A binder for this site on riboflavin kinase from Candidatus Gottesmanbacteria has to cover two kinds of chemistry at once. Loops rich in lysine and glutamine, together with a helical arginine, offer charges and hydrogen bonds, while neighboring leucine, isoleucine and phenylalanine side chains form a greasy surface. All structures and binding effects here are computed, not measured.

Target sequence: MKKTIWFSAKVIPGKQLGRALGFPTINLDNPKVLGDNQEGVYACIAKVDNQLYKGLLYFGPRLILGEKENILEIYLFDFDKKIYGQIISFQLKDYIRPAKNFPNFDEFKKQLASDCRNASKILLK

Starting minibinder, 74 residues: QPPEHYGENGYLSDEQADAMPALIKKIMKEKKAAGKDKKKLKKLKKKLRKRARKFLKENRISKEWMKVFEFVIN

Co-folded model of the target and the binder:
């Protein structure tokens, strides 16, 4: 039986890498809330203004920029508002894959599409 | 509160970030249209890198963002 764990963190502006690439993400201020969880991509559920959203969570470094420090980003499906300064809650669901580097943007887009499909299947159950 | 416009410090304003998806989409279309000819692609990629550098300079965006355009162009 899996325990239901809700994490909380504050939404911050970040570097806007996802938005610039056409995939707006929510950046969170304290990746350390995830403790010893494995770095990578998870299916996730976030609670924003008492509404639940399905999405992807990334815990790891910004590899495209060559950064080493872990960040925490969430890409919510069907969500396009900026909620800077809000504290949100979220759950990690199934682990999808480790963080990885990509040779180019086409390969990144293919993987993101696959991650979204995988997360959608996981989160429907 | 963080400023909405950082310029040279590696952060993008909302306006700067919102301008990039259209440019990136156009770059991707031009790459696809050039096909598999290595010589044409090499010339095109050189032109695209110059366009990206000009865009960063004109919008006062940090040169470190060339890493992102290299990711797109390559």

The binder meets the site with an early loop and its first and third helices. Each trial alters the parent, the best design so far, which is initially the starting sequence.

Trial 1. The predicted effect of F71Y is weaker binding. Binder Phe71, in the third helix, lies against target Ile64, Phe102, Asn104, Phe105 and Phe108, with a backbone hydrogen bond to Phe105. Tyrosine keeps all of these, so the contacts do not explain the loss; its hydroxyl may be unwelcome in such oily surroundings.

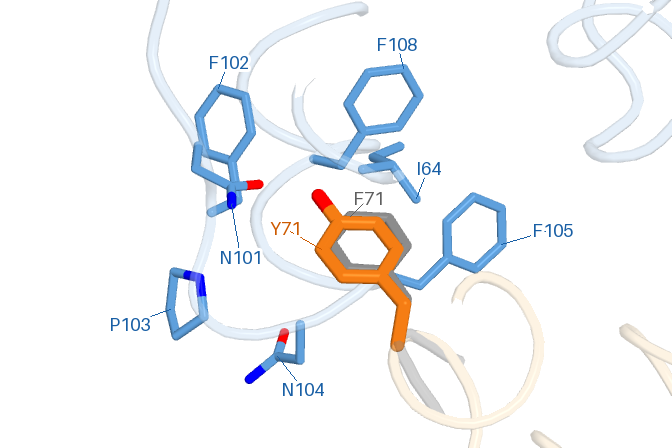
F71Y near target Ile64, Phe102, Phe105 and Phe108, with the old side chain gray, the new one orange and target residues blue. In every panel, a dashed line is a polar contact in that particular model; the text goes by what most predictions agree on, which may be fewer bonds.

Trial 2. There is reason to expect that F71M makes binding much stronger. Methionine gives up target Phe102 and Phe108 but keeps Ile64, Asn104, Phe105 and the backbone hydrogen bond. Binder Trp65 gains target Lys15 and Leu65, while binder Val68 loses target Leu17. A flexible nonpolar chain may let the helix settle better than a rigid ring does. F71M is carried forward.

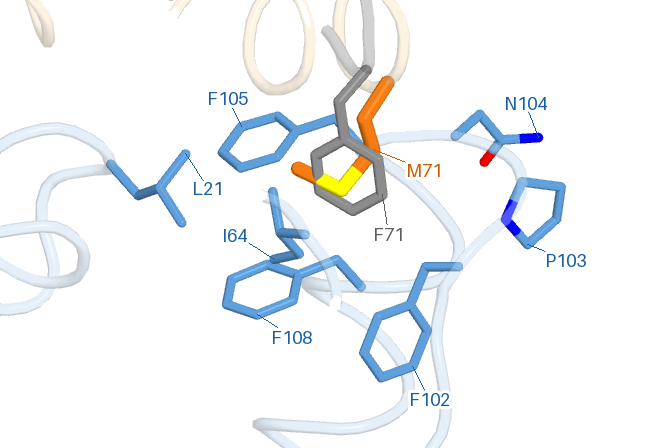
F71M with target Leu21, Ile64, Asn104 and Phe105.

Trial 3. D18Y leaves the design a far weaker binder in the prediction. Binder Asp18, in the first helix, forms a salt bridge with target Arg19. Tyrosine rests against that arginine, but packing apparently cannot replace the attraction between opposite charges.

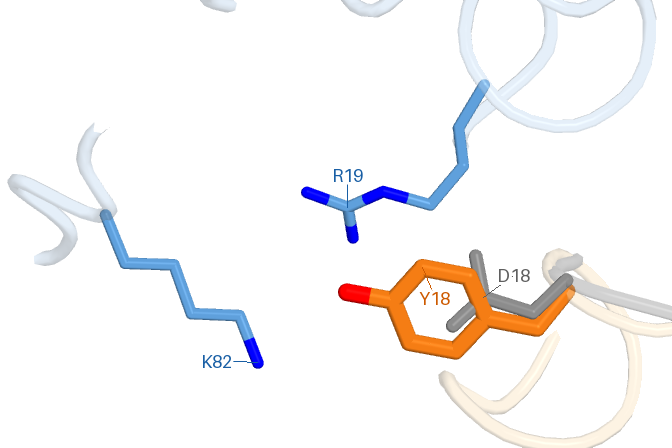
D18Y with target Arg19 and Lys82.

Trial 4. The computed effect of D18A is much weaker binding. Alanine trades the salt bridge for a glancing contact with target Arg19, and binder Asp14 stops packing against that arginine too. A small replacement also suffers, which points to the missing charge more than to crowding.

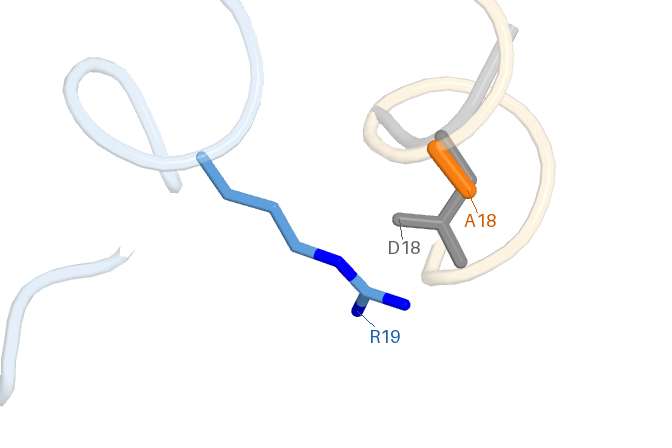
D18A with target Arg19.

Trial 5. D14I can be expected to weaken binding. Binder Asp14, in the first helix, hydrogen-bonds to target Gln16 and forms salt bridges with Arg19 and Lys82. Isoleucine can do neither and lies against target Tyr84 instead, while binder Leu12 loses its backbone hydrogen bond to Gln16. Added packing between binder Asp18 and Arg19 seems poor compensation for this polar network.

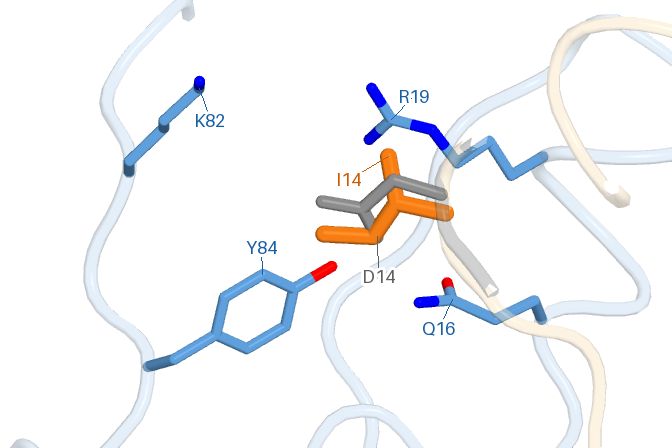
D14I with target Gln16, Arg19, Lys82 and Tyr84.

Trial 6. A17Y yields a much weaker predicted binder. Binder Ala17 tucks against target Gln16 and Arg19. Tyrosine keeps both, reaches Ala20 and hydrogen-bonds to the Lys15 backbone, and binder Val68 and Met71 gain target Leu21. However, binder Leu12 and Asp14 lose their hydrogen bonds to Gln16, and Asp14 no longer packs against Arg19. The ring probably pushes its neighbors out of position.

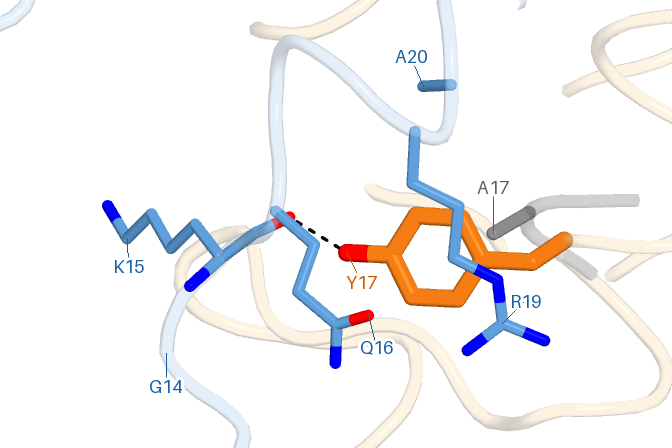
A17Y with target Lys15, Gln16, Arg19 and Ala20.

Trial 7. The modelled effect of D18Q is a large drop in binding strength. Glutamine is polar but neutral, and only grazes target Arg19 where aspartate made a salt bridge. Polarity alone does not appear to suffice here.

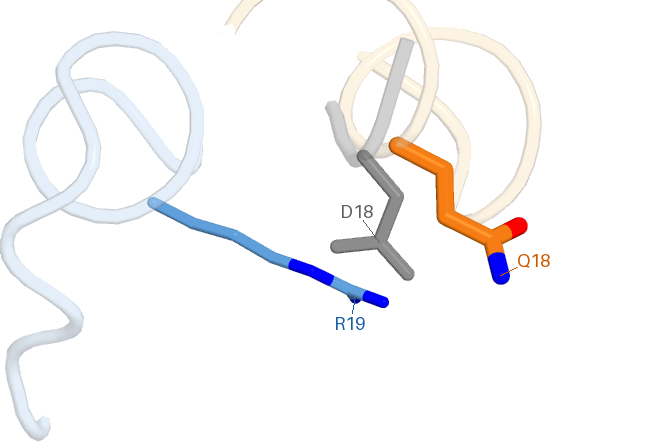
D18Q with target Arg19.

Trial 8. There is reason to expect that M71T weakens binding considerably. Threonine retains target Ile64, Asn104 and the backbone hydrogen bond, but no longer packs against Phe105. It is probably too short and polar for this patch, and its branched side chain suits a helix less well than methionine does.

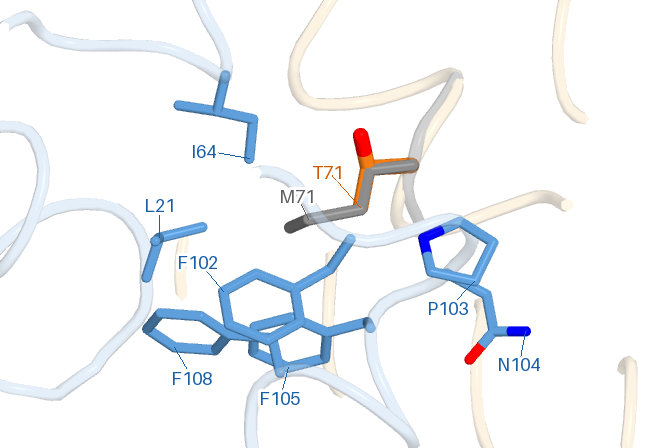
M71T with target Ile64, Asn104 and Phe105.

Trial 9. L12F leaves a design predicted to bind far more weakly. Binder Leu12, in the early loop, hydrogen-bonds through its backbone to target Gln16. With phenylalanine, the binder cannot be placed reliably on the target, so there are no trustworthy new contacts to explain the result.

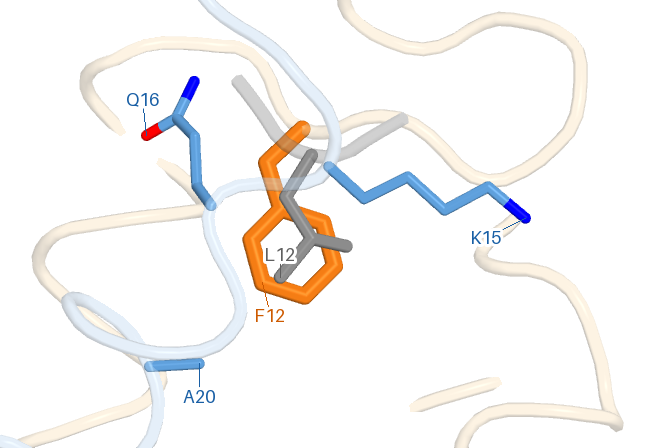
L12F with target Lys15, Gln16 and Ala20.

Trial 10. The expected effect of V68I is that binding weakens. Binder Val68, in the third helix, touches target Leu65, and isoleucine adds target Leu17 and Ile64. The extra contacts do not account for a loss, although the space may be too tight for another carbon.

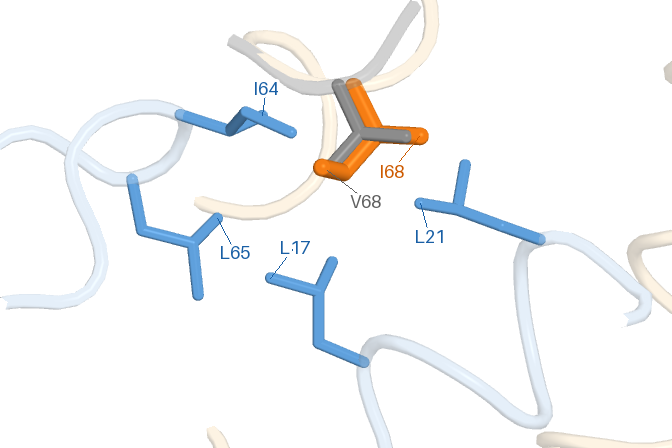
V68I with target Leu17, Leu21, Ile64 and Leu65.

Trial 11. E64I can be expected to loosen binding. Binder Glu64 forms a salt bridge with target Lys15, while sitting near the like charge of target Glu67. Isoleucine removes both interactions and merely brushes target Leu65 and Glu67. Binder Lys67 also loses its hydrogen bond to the Leu65 backbone. The lost attractions seem to outweigh any relief from repulsion.

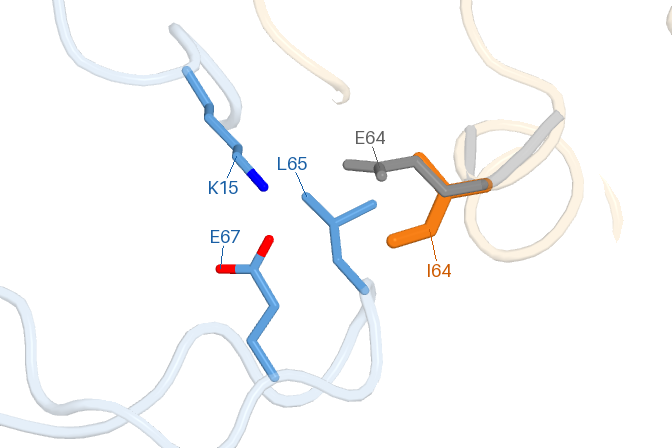
E64I with target Lys15, Leu65 and Glu67.

Trial 12. V72G makes for a weaker predicted binder. Binder Val72 leans on target Phe105, whereas glycine holds no lasting contact, and binder Ile24 also loses target Leu21. The change probably uncovers greasy surface and may loosen the end of the third helix.

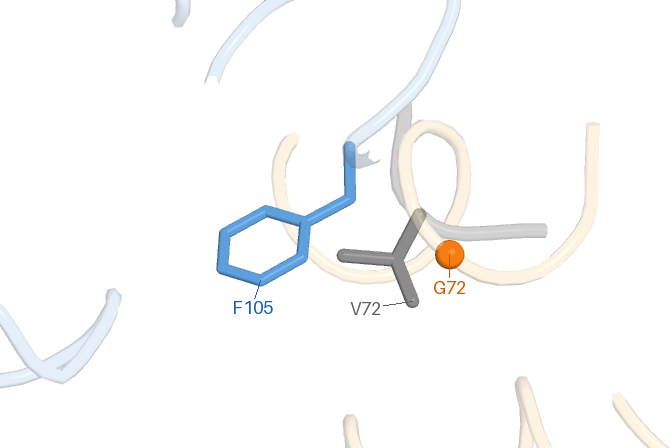
V72G with target Phe105.

Trial 13. The predicted effect of W65F is much weaker binding. Binder Trp65 spans target Lys15, Leu17, Ala20 and Leu65. Phenylalanine loses Ala20 and only skims the others, and binder Tyr11 slips off Lys15, although binder Val68 gains target Leu21. The smaller ring seems unable to fill the space that the indole occupies.

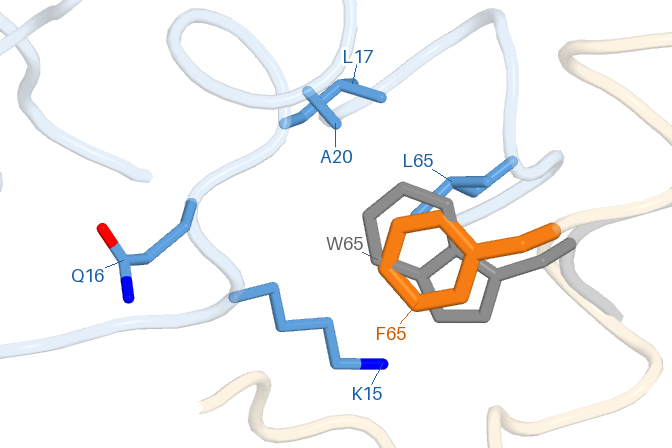
W65F with target Lys15, Leu17, Ala20 and Leu65.

Trial 14. There is reason to expect that P21S strengthens binding. Binder Pro21, in the first helix, touches target Ala20 and Gly22. Serine lets go of Gly22, stays on Ala20 and hydrogen-bonds to its backbone. Binder Leu12 gains a backbone hydrogen bond with target Lys15, Val68 regains target Leu17, and Met71 reaches target Leu21. Meanwhile, binder Ile24 loses Leu21 and Trp65 loses Ala20. Removing proline may let the helix relax into a better fit. P21S joins F71M in the parent.

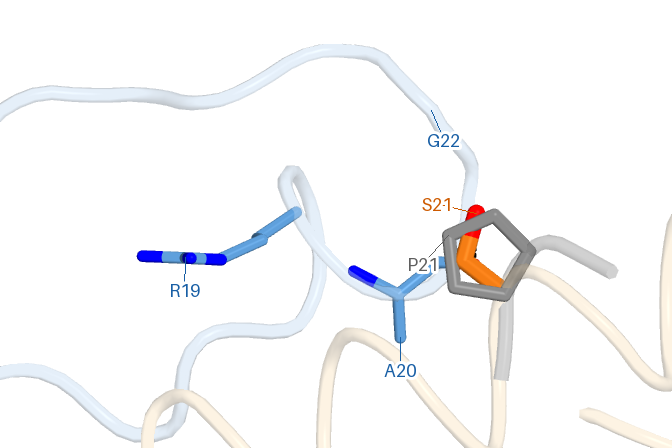
P21S with target Arg19, Ala20 and Gly22.

Trial 15. S21Y leaves an about equally good binder in the prediction, and the parent keeps serine. Tyrosine exchanges the hydrogen bond for packing across target Ala20, Leu21 and Gly22, while binder Ala17 loses target Gln16 and Val68 loses target Leu17. The serine hydrogen bond thus looks replaceable, and the absence of proline may be what matters.

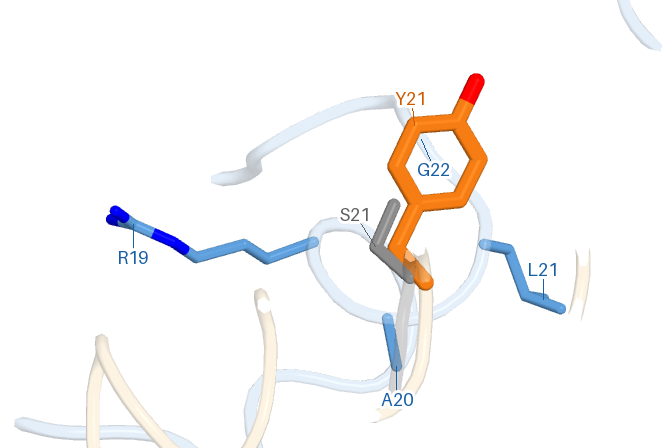
S21Y with target Ala20, Leu21 and Gly22.

Trial 16. The computed effect of G7N is reduced binding. Neither glycine nor asparagine at this binder loop position stays in touch with the target, so contacts offer no explanation. The loop may rely on glycine's backbone freedom.

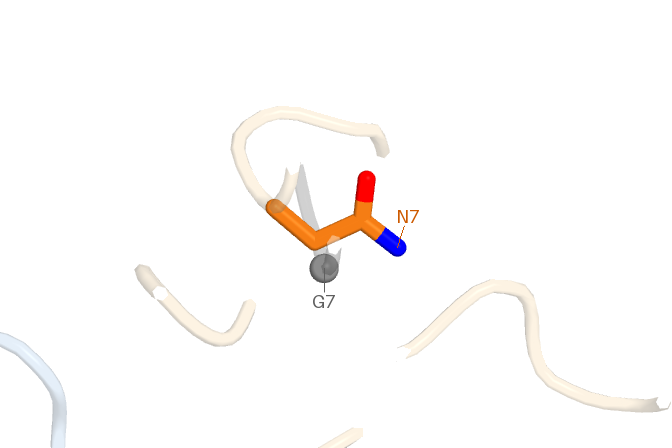
G7N, with no target residue close enough to be drawn.

Trial 17. L12M can be expected to weaken binding. Methionine keeps the backbone hydrogen bond to target Gln16 and adds packing there, but the parent's backbone bond with target Lys15 disappears. Given the phenylalanine result as well, leucine's shape may help hold the binder loop in register.

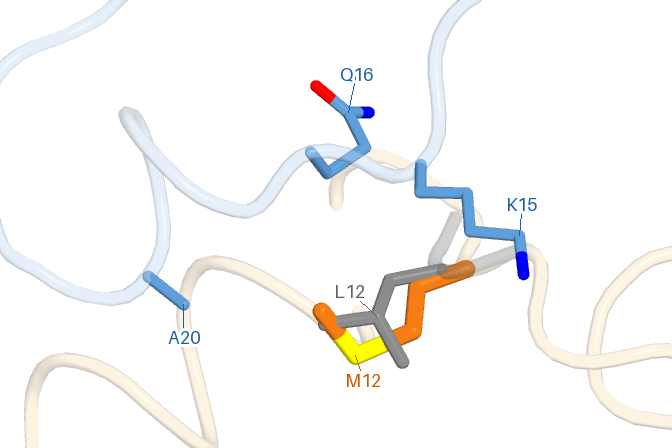
L12M with target Lys15, Gln16 and Ala20.

Trial 18. D18L leaves the design a weaker predicted binder. Leucine makes only faint contact with target Arg19, and the salt bridge is gone. Aromatic, small, polar and aliphatic replacements all fall short at this position, which suggests that the charge is what counts.

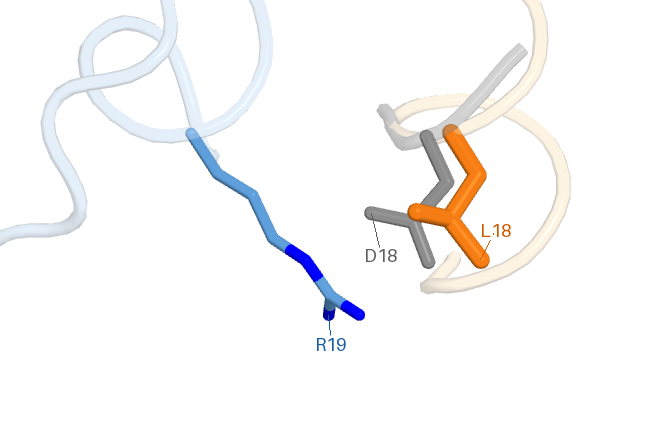
D18L with target Arg19.

The best design overall is F71M+P21S, with a confidently modelled interface and much stronger predicted binding than the start.

Final sequence: QPPEHYGENGYLSDEQADAMSALIKKIMKEKKAAGKDKKKLKKLKKKLRKRARKFLKENRISKEWMKVFEMVIN

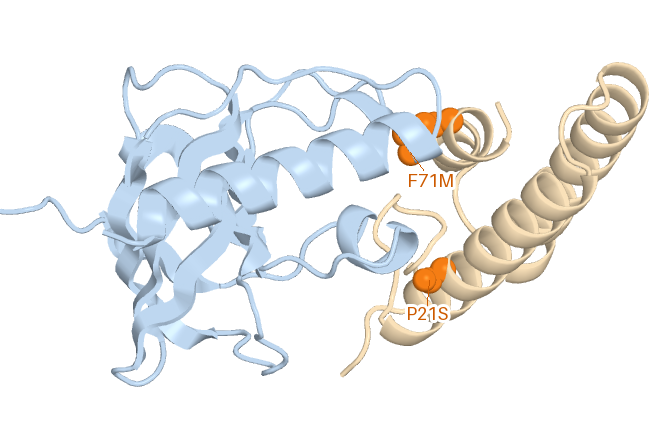
The final complex, with the target pale blue, the binder pale orange and the side chains that differ from the start as orange spheres.

On the polar side of this target, the predictions favor acidic binder residues: Asp14 facing target Gln16, Arg19 and Lys82, Asp18 facing Arg19, and Glu64 facing Lys15. They also favor a small alanine at binder position 17, leucine at 12, where the backbone bonds to target Lys15 and Gln16, and glycine at 7.

On the greasy side, they favor flexible methionine at binder position 71 against target Leu21, Ile64 and Phe105, and the broad ring of Trp65 across target Lys15, Leu17 and Leu65. Valine is preferred at binder positions 68 and 72. Binder position 21, beside target Ala20, takes serine or tyrosine about equally well, with proline less favored.

The predictions argue against neutralizing the acids, enlarging binder positions 17 or 68, shrinking 65 or 72, and placing a ring or threonine at 71. Additional contacts are no guarantee of better modelled binding, particularly when they come at the cost of the hydrogen bonds to target Gln16.